User: The target is a DUF4399 domain-containing protein from Gemmatimonadota: MKKALIALALPLSFIACGSGNDTDAVENSMEEVESASVTIVTPMNGAQISGTQINVNLSSTVPIVPAGDLTEGTGHHHLYLNAELTPADQPVPTIPGSIVHMGDASATFTFEDVEPGDYTMIAVVADGVHVPLQPWVVDTVTFTVVSGN

The starting design is a 66-residue minibinder: SEFERDVRDLMALYGRIFLYVARRLAANGGESPERRREALEASVRTLAQDFAEKLMEIIEKARRQQ

This is the structural model for those sequences.
Amino acid sequence: MKKALIALALPLSFIACGSGNDTDAVENSMEEVESASVTIVTPMNGAQISGTQINVNLSSTVPIVPAGDLTEGTGHHHLYLNAELTPADQPVPTIPGSIVHMGDASATFTFEDVEPGDYTMIAVVADGVHVPLQPWVVDTVTFTVVSGN
Amino acid sequence: SEFERDVRDLMALYGRIFLYVARRLAANGGESPERRREALEASVRTLAQDFAEKLMEIIEKARRQQ
């Protein structure tokens, strides 16, 4: 039996109170505890980067596999640079310099020829056909690029 | 030949991938028909791009071995 069902060991932590919705509360709690995650390791939130490159390093609890691998529970990295998330029911698009697929299963990527300014980066894990995992596996950082010379 | 096998394997893989996409969209009966069509079109476009890139890699590999 999977230890995940041990959230049942929390019947006392039902708010008692989980009166009327105890099953739903248990399911929600177990899903939240077991949520997949991704982290933008660099750039760090609030970083100031000098130069014309953004070197991205990612970390994920989701197993990362190449694009086209349809194994359930796996995915690969996608990056949005100064772009808003696209709809969850559509594949992540590609826009050079802005929205990229890391379909070789890499955890690192470098944006080249970046202008100075303020940036928002969103990392998204999506499945082998580039559709974002649900519930969302995303992380967001903001940072600044400044002239390095 | 290795080239012919590589192409055949790629086509078989993408046949399975397109079928997977079709099944996934059919299973999302809660979505509007218009939303499903948009998602299918976007998926087809993206997967065709992936397929073309992988096929070009096979072609380039075969050319280097001549």

Where do they meet?

Advisor: Every structure and binding outcome here comes from a predictive model rather than from measurement. The site is mostly target loops, with nonpolar surface at Gly68, Leu70, Pro91, Val129 and Val131, and polar groups at Asp89, Gln90, Thr94, Asp127 and His130. The binder faces it with Ile17, Tyr20, Val21 and Arg24 on its first helix, Glu31 in the connecting loop, and Arg35, Ala42, Thr46, Leu47 and Asp50 on its second helix. Each trial is compared with the parent sequence, meaning the best design up to that point.

User: What does A39N do?

Advisor: It comes out far ahead in the prediction. Ala39, on the binder's second helix, only grazes target Asp89, Gln90 and Pro91. Asparagine rests against Asp89 and hydrogen-bonds to it and to Gln90, so its amide appears to suit this polar loop. Binder Gln49 also gains a hydrogen bond to target Thr94. A39N enters the parent sequence.

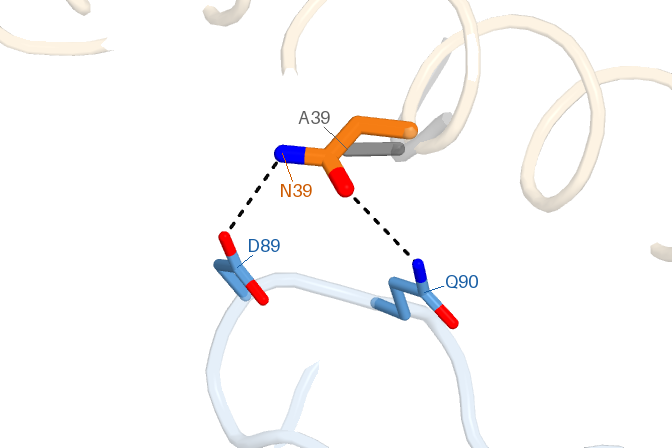
A39N beside target Asp89 and Gln90, with the old side chain gray, the new one orange and target residues blue. Only one of the repeated predictions is pictured each time, with dashes for its possible hydrogen bonds; the text counts only contacts that most of the models share.

User: How does R24Q/Q49Y fare?

Advisor: By the model, it is much less likely to bind. In the parent sequence, Arg24 forms a salt bridge with target Asp127 and lies against Val131, while binder Gln49 bonds to target Thr94. The variant has no reliable placement, so its contacts are unknown. Losing the charge pair is a plausible cost, but either substitution could be responsible.

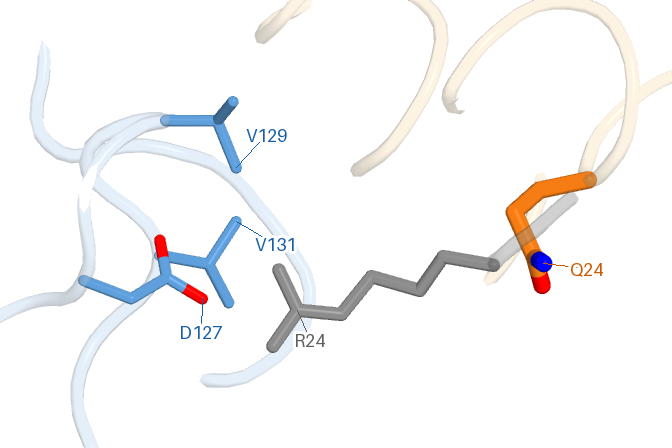
R24Q laid onto the parent's pose, near target Asp127, Val129 and Val131.

User: And R35K?

Advisor: This falls far behind in the prediction. Binder Arg35 makes a salt bridge with target Asp89, and with lysine the model cannot settle on a complex. Charge alone seems insufficient; arginine's reach and broad, hydrogen-bonding tip may matter too.

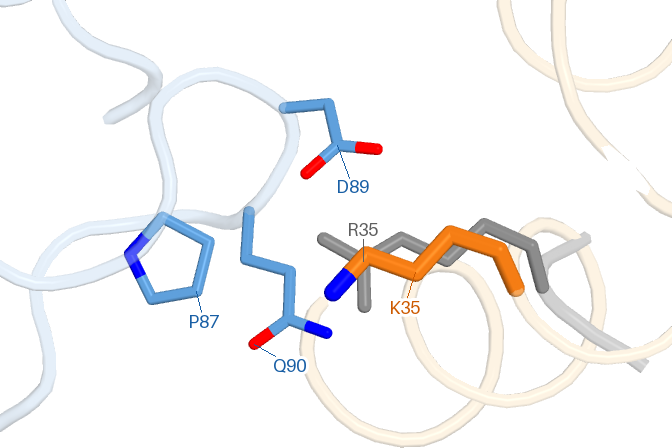
R35K superimposed on the parent's pose, with target Pro87, Asp89 and Gln90.

User: What about E38I/N39V?

Advisor: Predicted binding becomes far less likely. Binder Glu38 only brushes target Gln90, but Asn39 hydrogen-bonds to Asp89 and Gln90, which valine's side chain cannot do. That loss is a reasonable suspect, although the variant's position is uncertain and the substitutions are not separated.

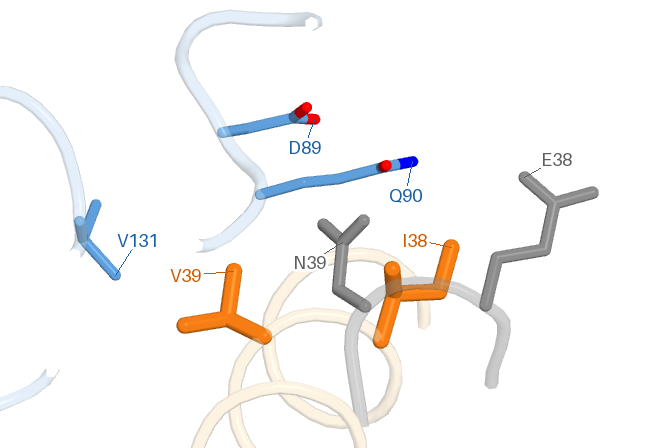
E38I/N39V with target Asp89, Gln90 and Val131.

User: What happens with Q49H/D50Y?

Advisor: The model puts it far behind the parent sequence. On the binder's second helix, Gln49 bonds to target Thr94, and Asp50 sits against target His130 and hydrogen-bonds to it. Bulkier rings may not reproduce that polar geometry, but there is no trustworthy structure to show which substitution matters.

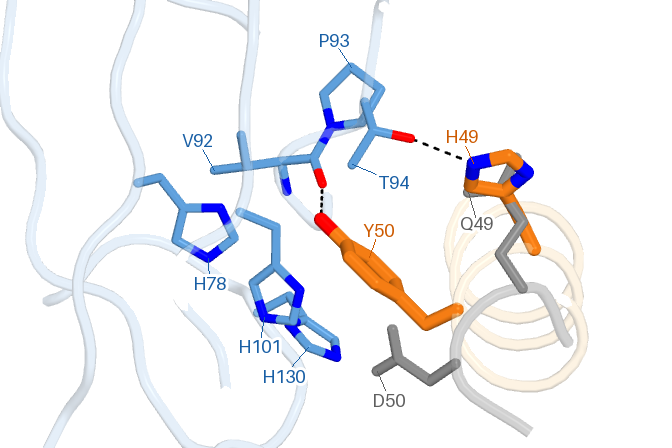
Q49H/D50Y with nearby target residues, including Thr94, His101 and His130.

User: How does T46V compare?

Advisor: It is more likely to bind, by the model. At binder position 46, both threonine and valine nestle against target Pro91 and His130. Valine keeps the branched shape while exchanging a hydroxyl for a methyl, which probably suits a spot against those rings. T46V joins A39N in the parent sequence.

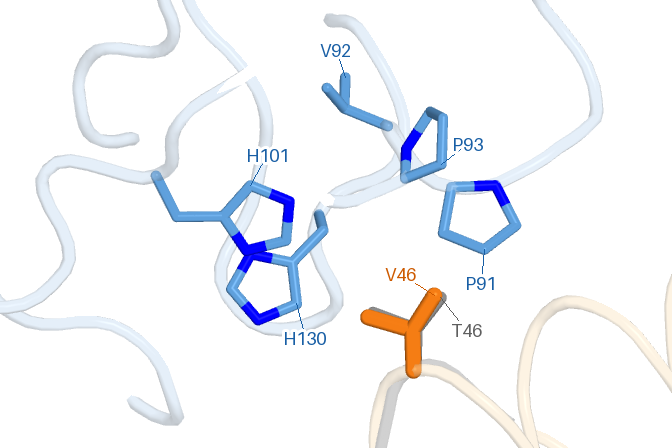
T46V among target Pro91, Val92, Pro93, His101 and His130.

User: And L19M?

Advisor: The prediction is essentially unchanged. Neither leucine nor methionine at this position on the binder's first helix keeps a consistent contact with the target. The parent sequence retains Leu19.

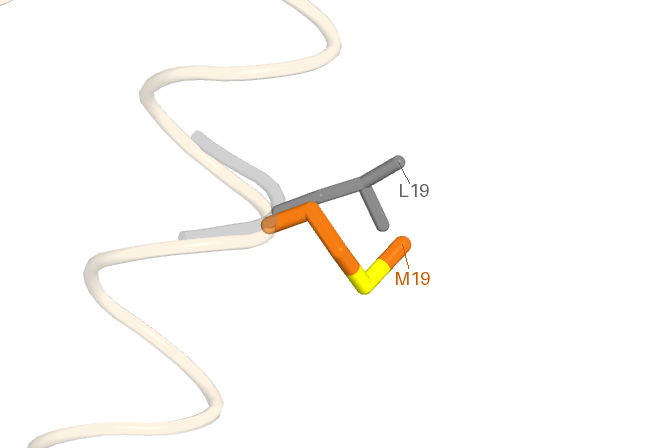
L19M, with no target residue near enough to draw.

User: What does I17L/E31L do?

Advisor: The pair comes out ahead in the prediction. Binder Ile17 contacts target Gly68, whereas leucine, branching farther from the backbone, also reaches Leu70 and Val129. In the binder's loop, Glu31 holds a negative charge near target Asp89, and Leu31 removes it while hardly touching that residue. Broader nonpolar packing, reduced repulsion or both could explain the gain. Both substitutions are carried forward.

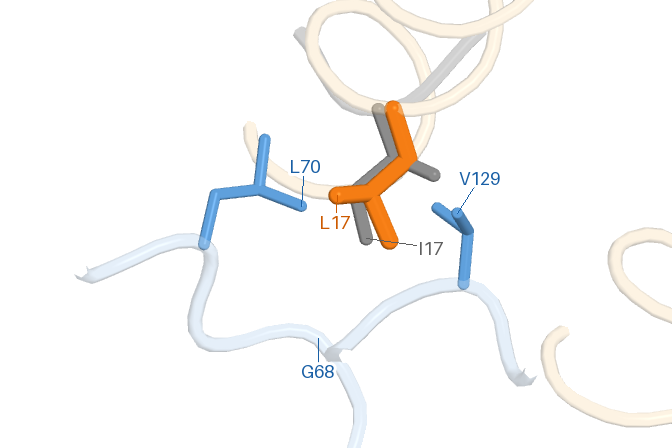
I17L with target Gly68, Leu70 and Val129.

User: What about S43H?

Advisor: It comes out about level in the model. Ser43, on the binder's second helix, skims target Pro91, while histidine lies against Pro91 and Val129. The added contact brings no clear benefit, for reasons the structure leaves open, and Ser43 stays.

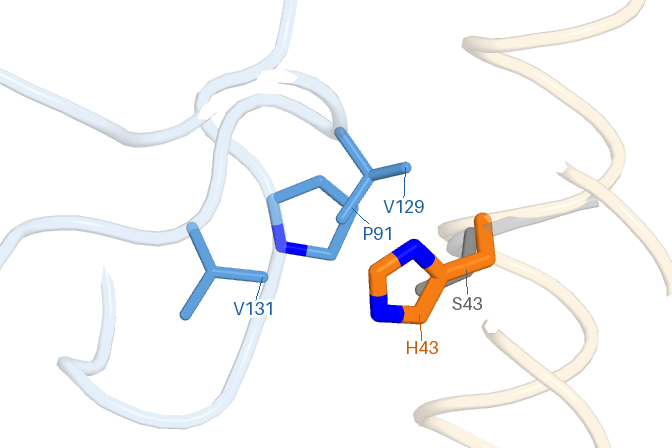
S43H beside target Pro91, Val129 and Val131.

User: How does E38D fare?

Advisor: Binding is predicted to be about as likely as before. Either acid at binder position 38 makes only glancing contact with target Gln90, so shortening the side chain seems to matter little. The parent sequence keeps Glu38.

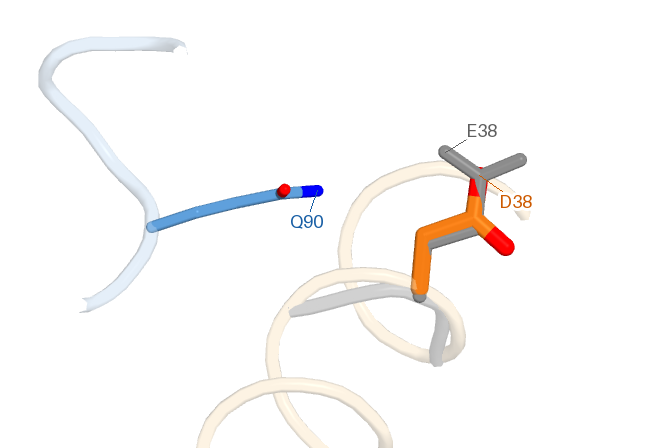
E38D next to target Gln90.

User: And Y20V?

Advisor: The model sees little difference. Binder Tyr20 covers target Leu70 and Val129, and valine keeps only the Leu70 contact. Binder Asn39 also stops packing against target Asp89. The aromatic ring appears dispensable, but the substitution is not adopted.

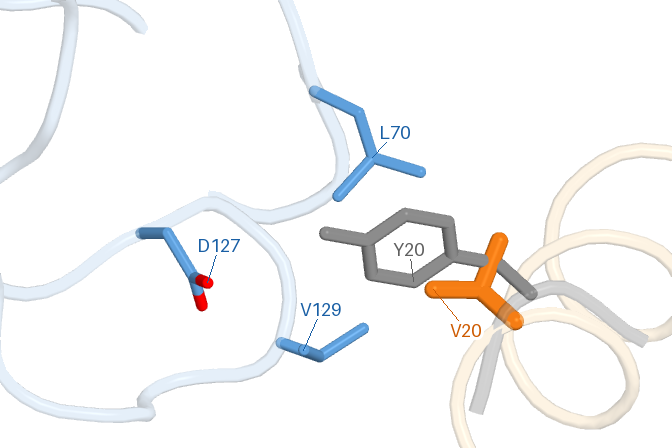
Y20V with target Leu70, Asp127 and Val129.

User: What happens with E38Y/D50T?

Advisor: This trial lands far behind in the prediction, with no dependable bound arrangement. It replaces binder Glu38, marginal beside target Gln90, and Asp50, the hydrogen-bond partner of target His130. Together with Q49H/D50Y, it suggests that aspartate matters at position 50, though neither trial isolates it.

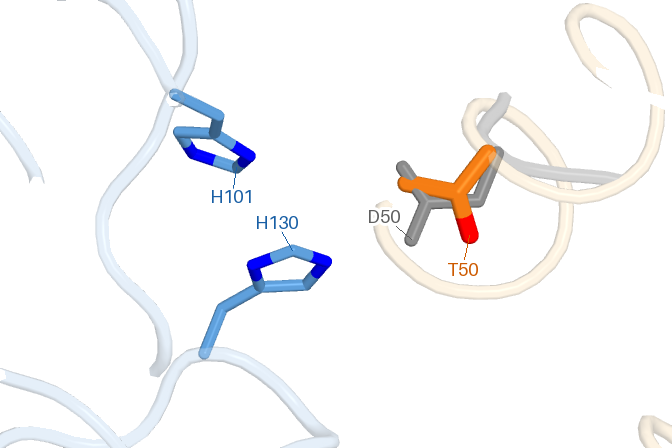
D50T laid onto the parent's pose, beside target His101 and His130.

User: How does R35L/L47I compare?

Advisor: The model finds it much less likely to bind and cannot place it with confidence. Leucine cannot replace binder Arg35's salt bridge to target Asp89, which fits the idea that arginine is needed there. Isoleucine could also disturb the fit of binder Leu47 against target Val129, so the blame cannot be assigned.

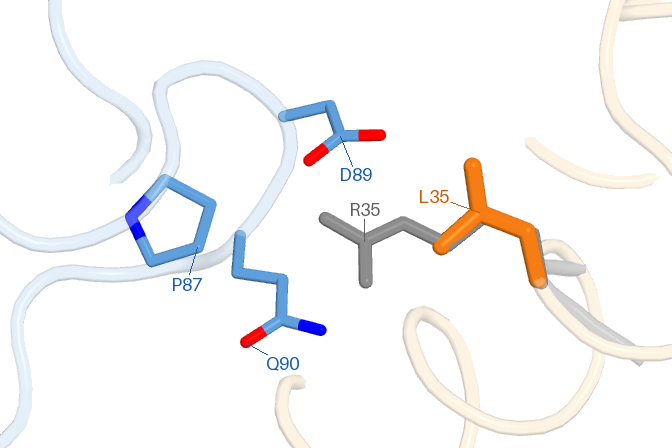
R35L superimposed on the parent's pose, near target Pro87, Asp89 and Gln90.

User: What about V21A/Q49N?

Advisor: It roughly ties with the parent sequence in the prediction. Binder Val21 touches target Val129, while alanine has no lasting contact. Shortening binder Gln49 to asparagine trades the hydrogen bond with target Thr94 for a faint touch. Neither interaction appears essential here, and the parent sequence is unchanged.

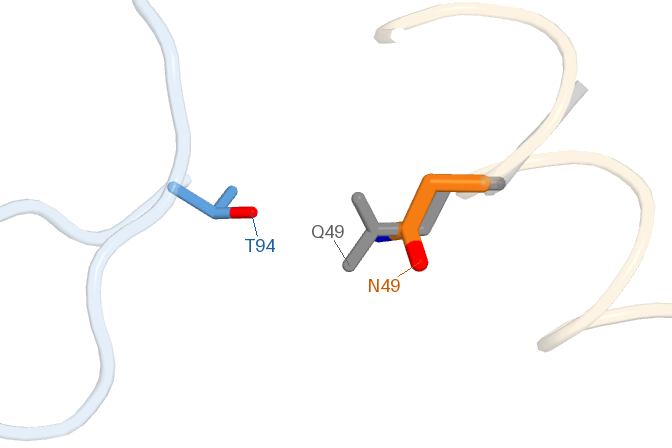
Q49N beside target Thr94.

User: And V21Y?

Advisor: It comes out far behind in the prediction. Tyrosine gives up binder Val21's contact with target Val129, reaches Pro91 and Val131, and hydrogen-bonds to the backbone of Asp89. Those contacts do not explain the drop by themselves. Since alanine also loses the Val129 contact and is tolerated, excess bulk is the likelier problem.

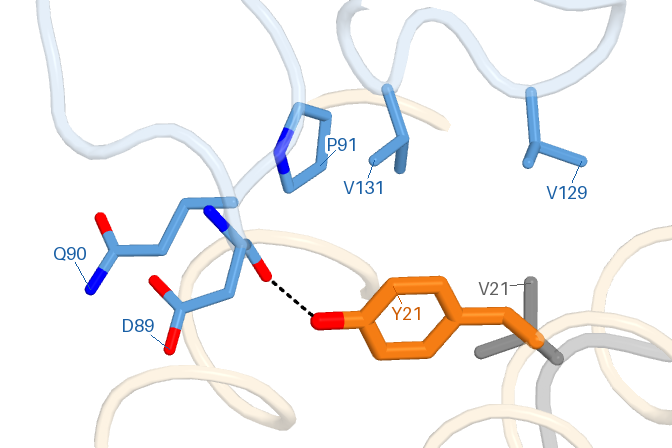
V21Y among target Asp89, Gln90, Pro91, Val129 and Val131.

User: What does N39S/S43A do?

Advisor: By the model, binding is far less likely. In the current parent sequence, Asn39 hydrogen-bonds to target Asp89, including its backbone, and to Gln90. Serine scarcely reaches either. Binder position 43 just grazes target Pro91 before and after. The contacts therefore point to the loss of Asn39, consistent with the alanine and valine results there, although S43A may contribute.

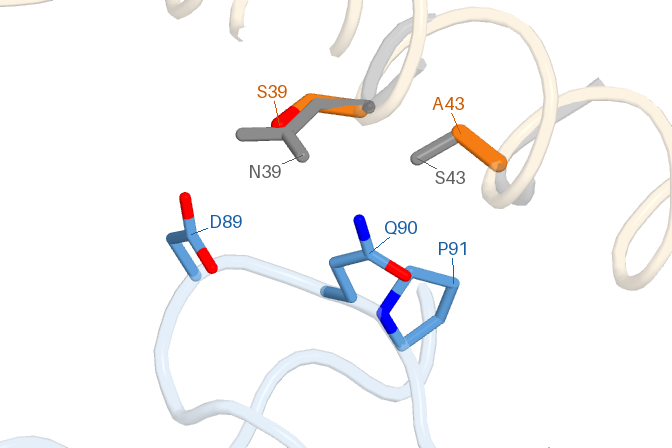
N39S/S43A with target Asp89, Gln90 and Pro91.

User: How does R35F fare?

Advisor: The prediction places it far behind. Phenylalanine at binder position 35 makes only slight contact with target Asp89, so the salt bridge disappears, and binder Asn39 loses its bond to the Asp89 backbone. Arginine may thus both pair with the acid and help align the neighboring hydrogen bonds.

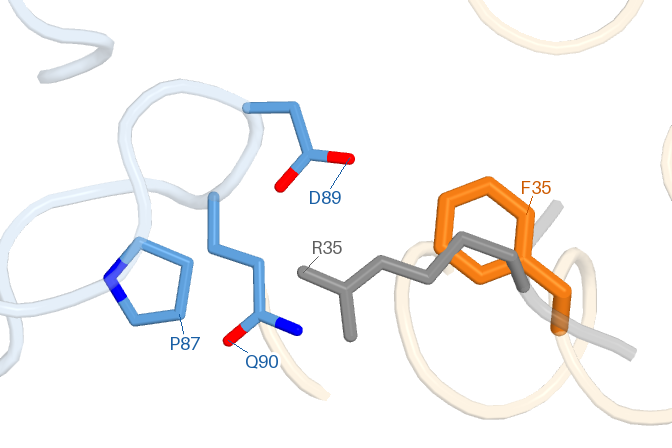
R35F near target Pro87, Asp89 and Gln90.

User: Which design is best overall?

Advisor: The design carrying I17L/E31L/A39N/T46V leads, far ahead of the start in the prediction and with a confidently modelled interface. Its sequence is: SEFERDVRDLMALYGRLFLYVARRLAANGGLSPERRRENLEASVRVLAQDFAEKLMEIIEKARRQQ

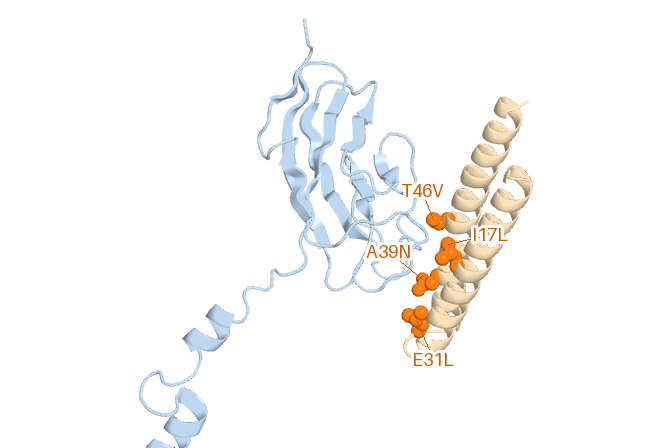
The whole final complex, with the target pale blue, the binder pale orange and side chains that differ from the start as orange spheres.

User: What does this target want from a binder?

Advisor: The predictions favor specific polar partners for the target's Asp89 and Gln90: arginine at binder position 35 and asparagine at 39. They also support keeping binder Arg24 opposite target Asp127 and binder Asp50 opposite target His130, though that evidence comes from paired substitutions.

Around these, they favor medium-sized nonpolar side chains, with binder Val46 against target Pro91 and His130. Binder Leu17, against target Gly68, Leu70 and Val129, is favored together with an uncharged Leu31 near target Asp89. Binder Ala42 and Leu47 add packing, but their individual importance is untested. Positions 19, 20, 38, 43 and 49 each tolerate at least one alternative.

The predictions argue against replacing Arg35, even with lysine, against short or nonpolar side chains at 39, and against a large ring at 21, even one that makes new contacts.